A tryptophan flanked by two arginines, each about a helical turn away, marked the site studied here on a molybdopterin oxidoreductase from Bacteroidota. The site was helical throughout and also held a second tryptophan, a methionine and several small or polar residues. A 75-residue minibinder was altered against it one position at a time, with each change judged against the working design, meaning the best found so far. All structures and binding effects were computed, and experiments would be needed to confirm them.

The target sequence, which may be one domain of the enzyme, was: MHIGHYIELVHKGHQDLAEALRKVALHHVVEPDIVANCTMLATWSDQLVLDLQPFVDYYGEEKDREPDRMKSILFVKPRTGGMGLLRDLHDLWLMSNEAELCCLVLKMAAMGLGDEALLSACNTMEKQTKRQTAWLLTRIKSAAPQTLIAAE

The starting binder was: SMKLVMILFGIVYILQQKGLTPEEAIEEAKRQLKEQGYSDEQIEEAVATFREFAEEYKGDPPEIFDKIVEEAQKQ

Folding the sequences together gives this model.
Amino acid sequence: MHIGHYIELVHKGHQDLAEALRKVALHHVVEPDIVANCTMLATWSDQLVLDLQPFVDYYGEEKDREPDRMKSILFVKPRTGGMGLLRDLHDLWLMSNEAELCCLVLKMAAMGLGDEALLSACNTMEKQTKRQTAWLLTRIKSAAPQTLIAAE
Amino acid sequence: SMKLVMILFGIVYILQQKGLTPEEAIEEAKRQLKEQGYSDEQIEEAVATFREFAEEYKGDPPEIFDKIVEEAQKQ
């Protein structure tokens, strides 16, 4: 069965998202909403990682052979008017959408397998990941006019 | 503004994870927002809106979050 590989993929996806959210918070300390809300959203990914751990242990067949490190090099050179923030939000939104899609794939597999505990975990994860995506999109919408038009 | 309501929510959420009561977390969040340069009027308006949503959703954090995002998207 390949389900263990996908469980590990989703598990890693939320680990990476939590790290990225925290790095974005550290990089944009003058944006109070980024600091507070990215930190909060990172804790939601942390909890989802914990929620998935029993399924990783049960279905997983492979552990990290080489640790993946998230690089905090989203932007090497800052831009005027918060362009750096807009790009960081864009990347976070892509990561959360990928996690959401991976969760859906895993959810369908859990239904086919008849694993009710895994299906319940996938449903919870889907709801939380959608909330992360929704906030990121809302913040992108608010940042875009100021960043792309108001700059001289 | 809903941006400030969401900031308040995030601070309160994190502080409660650290063991503060809801009221302790709100008071600390108000202090932090004051240090960030928000006026007392802005802060009290955001707290009032947050309390309204918390009462409506019986303090359930995911539902309060959903409400704040919904209201922010009406702009």

The binder initially met the target mainly through its first and fourth helices. From the first, Lys3, Met6, Ile7, Phe9, Tyr13 and Ile14 covered a surface running from the target's Pro32 to Trp44, with Met6 also reaching Trp135. From the fourth, Phe65 lay between the two target tryptophans, Asp66 formed a salt bridge with Arg131, and Gln73 made a hydrogen bond to Thr138.

In the first step, leucine in place of the binder's Tyr13 gave a large predicted loss. The tyrosine had rested against the target's Met40 and Trp44 and made a hydrogen bond to the latter. Leucine, shorter and without a hydroxyl, touched Ala36 and Met40 instead, and the binder adopted a different pose. The link to Trp44 may therefore have helped fix its orientation, and tyrosine stayed.

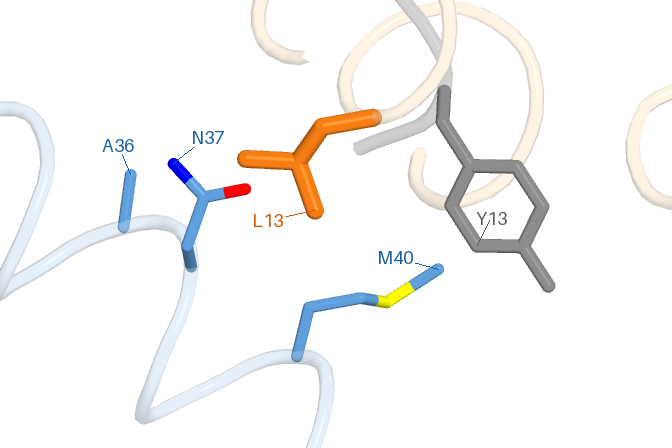
Leucine in place of Tyr13 near target Ala36, Asn37 and Met40, with the old binder laid onto the new pose; in all close-ups the old side chain is gray, the new one orange and the target's residues blue. In every panel, a dashed line is a polar contact in that particular model; the text goes by what most predictions agree on, which may be fewer bonds.

Valine in place of Gln17, on the same helix, was predicted to be severely damaging. Glutamine had only grazed the target's Thr43, and valine made no lasting contact. The pose shifted, drawing the binder's Met2, Phe9 and Tyr13 against Ser142, Trp135 and Ala36, respectively, while Lys3 left Asp33 and Met6 left Asn37. So faint an original contact hardly explained the result, although valine's poor fit to helices may have contributed.

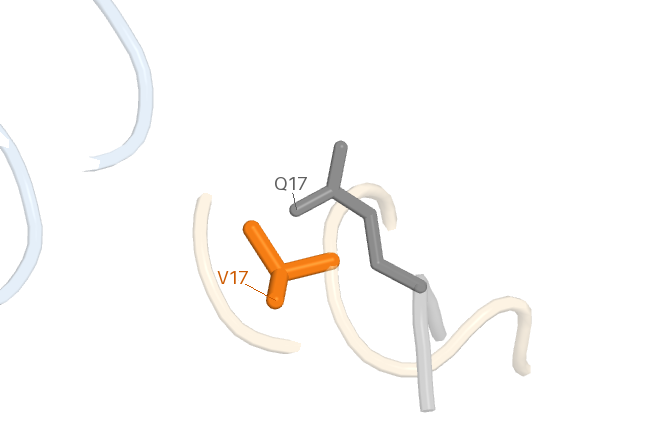
Valine in place of Gln17, with the old binder laid onto the new pose and no target residue near enough to be drawn.

With glutamine in place of Met6, the binder was much less likely to bind, by the model. Methionine had lain against the target's Asn37 and Trp135. Glutamine exchanged that packing for a hydrogen bond to Trp135, and the binder's Val69 came to rest on the same ring. Nonpolar cover for the tryptophan was apparently worth more here than a polar bond.

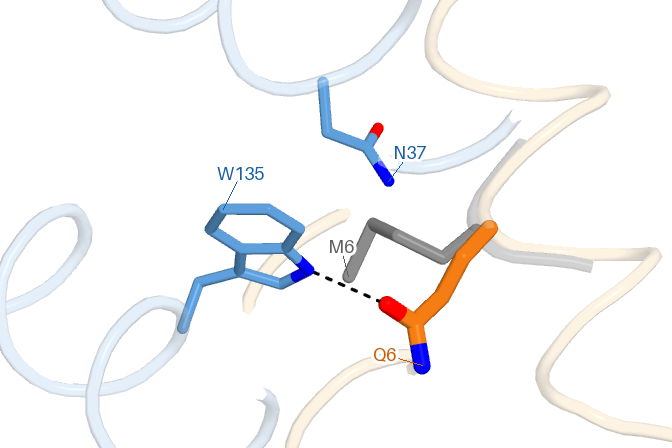
Glutamine in place of Met6, with target Asn37 and Trp135.

Methionine in place of Phe65, on the fourth helix, was predicted to weaken binding. The phenyl ring had bridged the target's Met40, Leu41, Trp44, Arg131 and Trp135. Methionine kept the leucine and both tryptophans but lost Met40 and Arg131, and the binder's Lys3 slipped off Asp33. A slender, flexible chain probably filled this space less completely than a broad ring.

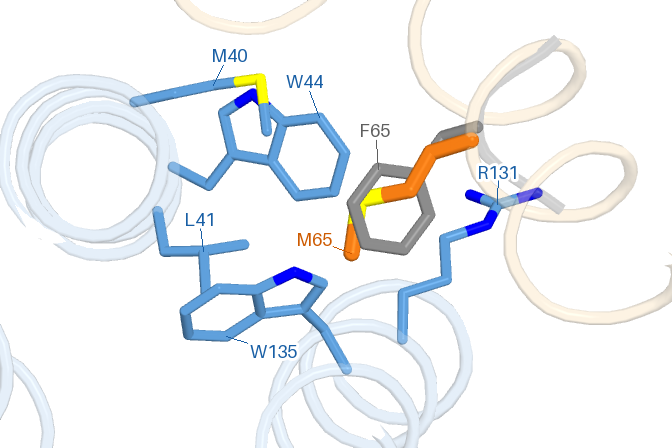
Methionine in place of Phe65, with target Met40, Leu41, Trp44, Arg131 and Trp135.

The next step put lysine in place of Tyr38, in a binder loop, and was predicted to be tolerated. Tyrosine had merely brushed the target's Pro32, and lysine found no steady partner. Little seemed to depend on this contact, and without a gain the change was not kept.

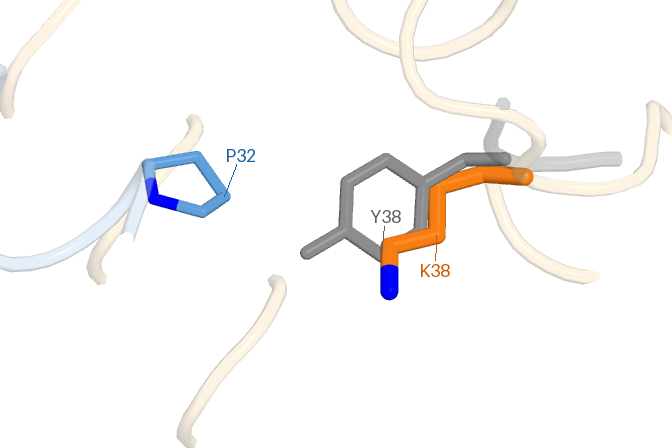
Lysine in place of Tyr38, with target Pro32.

Aspartate in place of Gly10 brought a large predicted loss. Glycine had sat just within reach of the target's Ala36, Asn37 and Met40. Aspartate pressed against these residues and made a hydrogen bond to the Asn37 backbone, but the binder's Met6 lost Asn37 and Ile14 lost Thr39. The added side chain probably crowded a close approach between helices while burying a charge with no opposite charge to meet it.

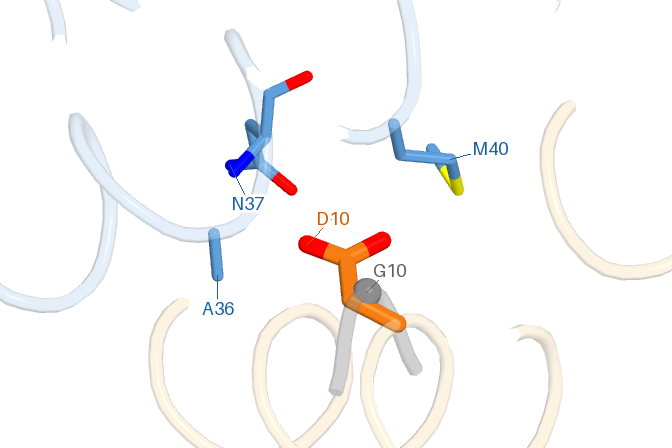
Aspartate in place of Gly10, with target Ala36, Asn37 and Met40.

Lysine in place of Ile14, one turn further along, was predicted to be damaging. Isoleucine had covered the target's Thr39 and Met40, whereas lysine retained only the threonine. The methionine presumably suited a compact hydrocarbon neighbour better than a mobile, charged one.

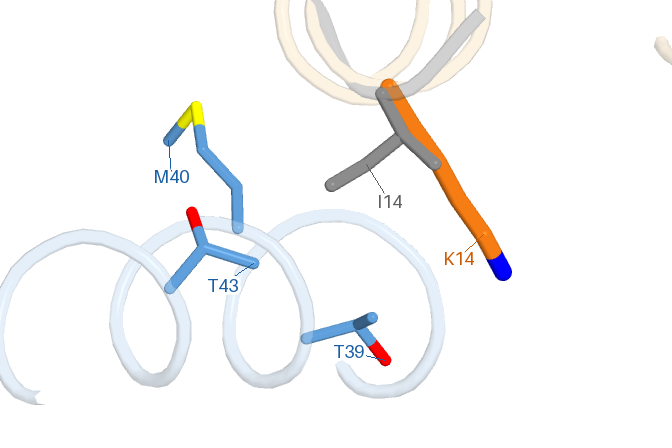
Lysine in place of Ile14, with target Thr39, Met40 and Thr43.

On the second helix, aspartate in place of Gln36 left predicted binding about the same. The shorter side chain only skimmed the target's Pro32, against which glutamine had packed. This contact appeared dispensable, though glutamine remained in the working design.

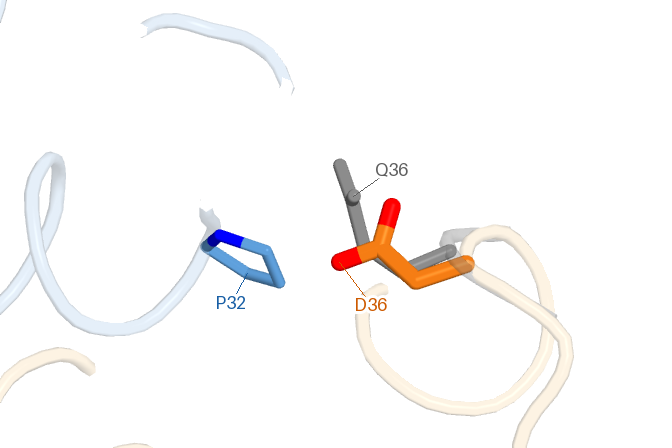
Aspartate in place of Gln36, with target Pro32.

Arginine in place of Tyr38 was predicted to be tolerated. Like lysine, it gave up the faint touch on the target's Pro32 and formed nothing lasting instead. The loop position seemed to lie outside the useful interface, and the starting sequence was still the working design.

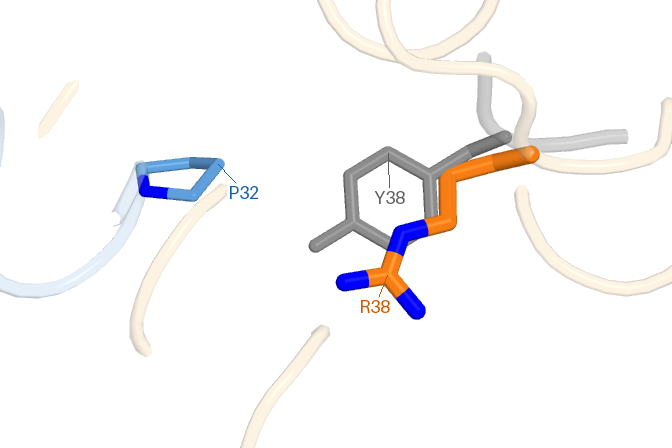
Arginine in place of Tyr38, with target Pro32.

Isoleucine in place of Val69, on the fourth helix, produced a predicted gain. Valine had scarcely reached the target's Ala134 and Thr138, while isoleucine settled against Trp135. Its additional carbon probably closed a gap beside the indole ring without bringing in a polar group. The change entered the working design.

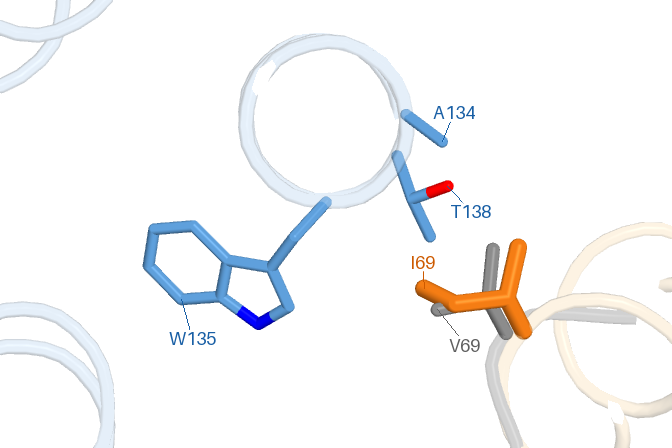
Isoleucine in place of Val69, with target Ala134, Trp135 and Thr138.

Leucine in place of Tyr13, now tested alongside Ile69, was predicted to weaken binding greatly. Once more the packing and hydrogen bond to the target's Trp44 disappeared, leucine lay on Ala36 and Met40, and the pose changed. The added contact with Trp135 evidently could not make up for the tyrosine, which was retained.

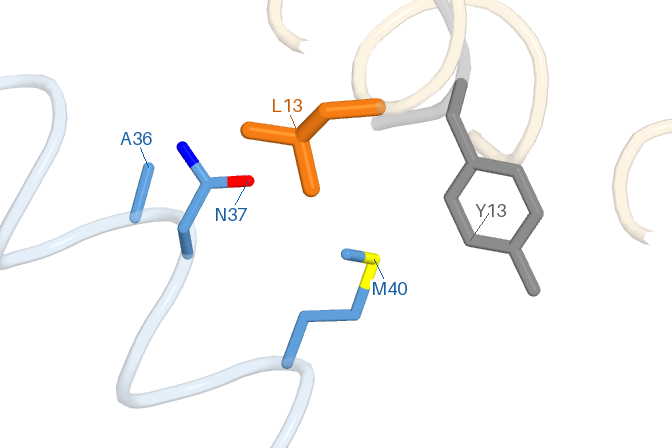
Leucine in place of Tyr13 in the Ile69 design, near target Ala36, Asn37 and Met40, with the old binder laid onto the new pose.

Leucine in place of Ile7 made the design more likely to bind, by the model. Both isomers lay against the target's Pro32 and Asp33. Elsewhere, the binder's Lys3 ceased to pack on Asp33, and a backbone hydrogen bond between Met6 and the target's Asn37 was lost. The contacts thus did not explain the improvement, though leucine, which does not branch next to the backbone, may have suited the helix better. It was carried forward with Ile69.

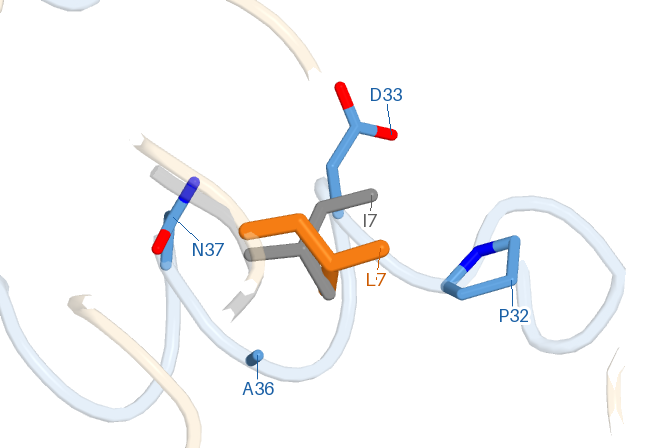
Leucine in place of Ile7, with target Pro32, Asp33, Ala36 and Asn37.

For alanine in place of Phe65, the outcome was a large predicted loss. Of the ring's partners on the target, only Trp44 remained in contact. The binder's Tyr13 gained a hydrogen bond to Thr43, and Pro62 gained packing and a backbone hydrogen bond with Arg131, but these did not compensate. Since methionine had cost less, the penalty seemed to grow with the space left unfilled.

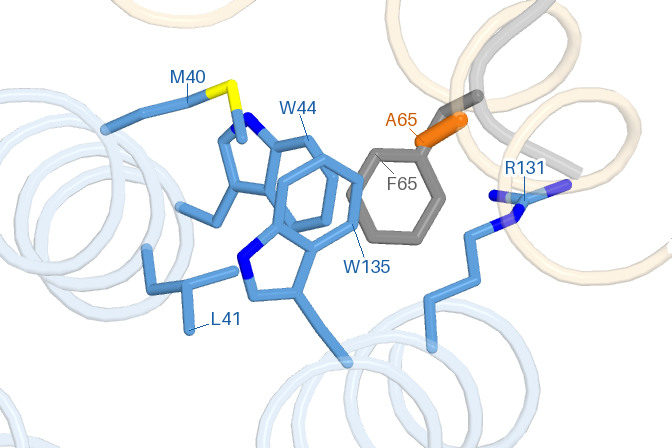
Alanine in place of Phe65, with target Met40, Leu41, Trp44, Arg131 and Trp135.

Glutamate in place of the newly introduced Leu7 was predicted to be advantageous. It preserved the packing on the target's Pro32 and Asp33, and the binder's Lys3 now formed a salt bridge with Asp33. An acid beside an aspartate might have been expected to repel it, but glutamate may have steadied Lys3, one turn away, while its carboxylate stayed in water. Like leucine, it also favors helices more than isoleucine does. The working design now carried Glu7 and Ile69.

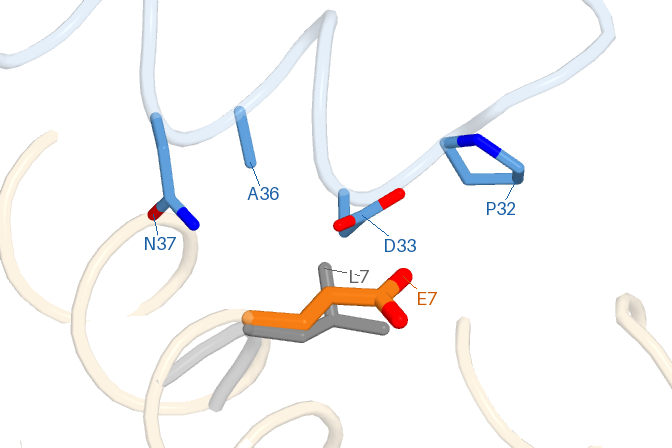
Glutamate in place of Leu7, with target Pro32, Asp33, Ala36 and Asn37.

Histidine in place of Ala72 had no appreciable predicted effect. Its ring rested on the target's Thr138, which alanine had hardly reached. The binder's Met6 and Gln17 also gained packing on Asn37 and Thr43, respectively, but Phe65 lost Leu41. These shifts may have cancelled out, and alanine was kept.

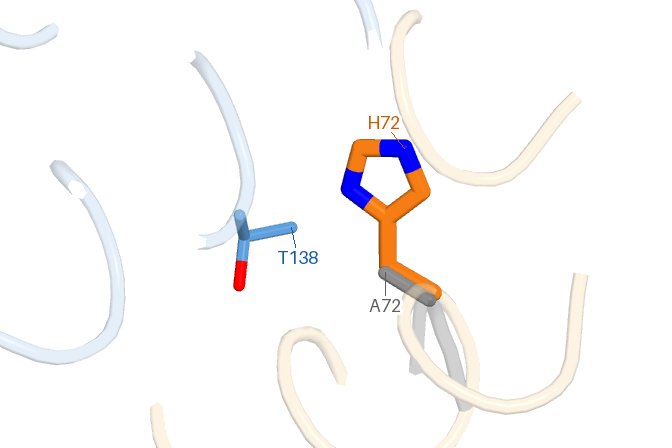
Histidine in place of Ala72, with target Thr138.

Glycine in place of Pro62 was predicted to be neutral. Proline by then lay only loosely against the target's Arg131, and glycine made a backbone hydrogen bond to that residue. Greater chain flexibility may have offset any benefit from the bond, and the working design was unchanged.

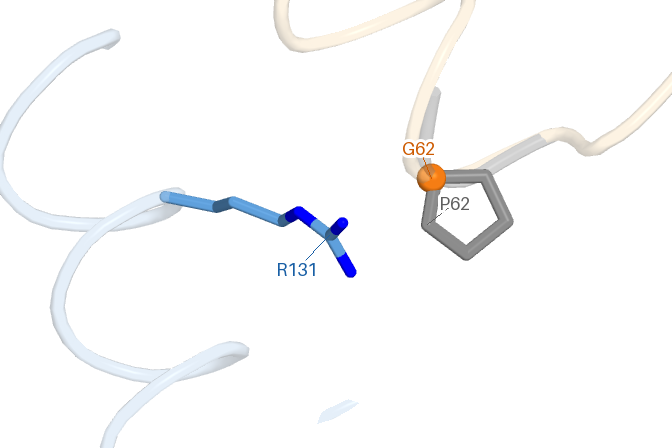
Glycine in place of Pro62, with target Arg131.

With arginine in place of Lys3, the binder was about as likely to bind as before, by the model. Arginine preserved the salt bridge to the target's Asp33 and added one to Glu31. It also packed against the target's Arg139, a like charge that had already been close to the lysine. Repulsion there may have balanced the added attraction, and lysine stayed.

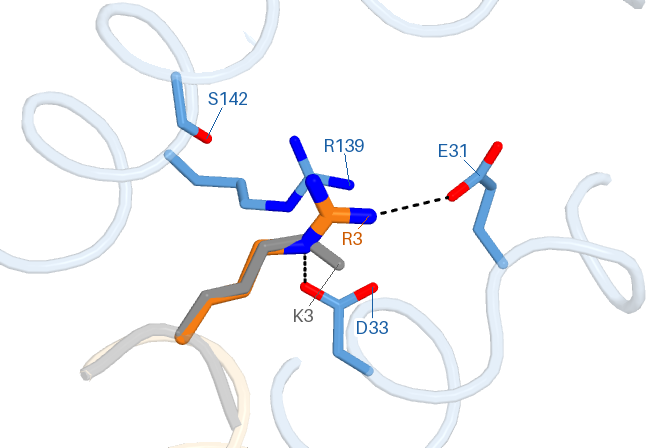
Arginine in place of Lys3, with target Glu31, Asp33, Arg139 and Ser142.

The best design overall therefore had glutamate in place of Ile7 and isoleucine in place of Val69. It showed a large predicted gain over the start, and its interface was modelled with confidence.

Its sequence was: SMKLVMELFGIVYILQQKGLTPEEAIEEAKRQLKEQGYSDEQIEEAVATFREFAEEYKGDPPEIFDKIIEEAQKQ

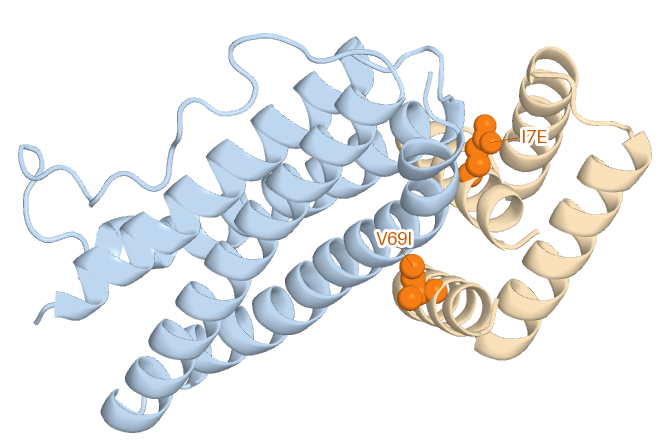
The whole final complex, with the target in pale blue, the binder in pale orange and the side chains that differ from the start as orange spheres.

Taken together, the predictions favored a nonpolar core around the target's Met40, Trp44 and Trp135. On the binder, this meant a broad aromatic ring at position 65, a tyrosine at 13 able to pack on and hydrogen-bond to Trp44, methionine at 6 and isoleucine at 69 against Trp135, and isoleucine at 14 over Thr39 and Met40. At the polar edge, they favored glutamate at 7 with a basic residue at 3 facing Asp33. Phe9 on Met40 and the salt bridge from Asp66 to Arg131 persisted but were never tested, while the changes tried at 36, 38, 62 and 72 made little difference. The predictions argued against shrinking residue 65, removing the tyrosine at 13, making 6 or 14 polar, putting valine at 17, or filling the space at Gly10 with an acid. A new hydrogen bond or salt bridge did not by itself improve predicted binding, and the changes that gave up core packing for one fared poorly.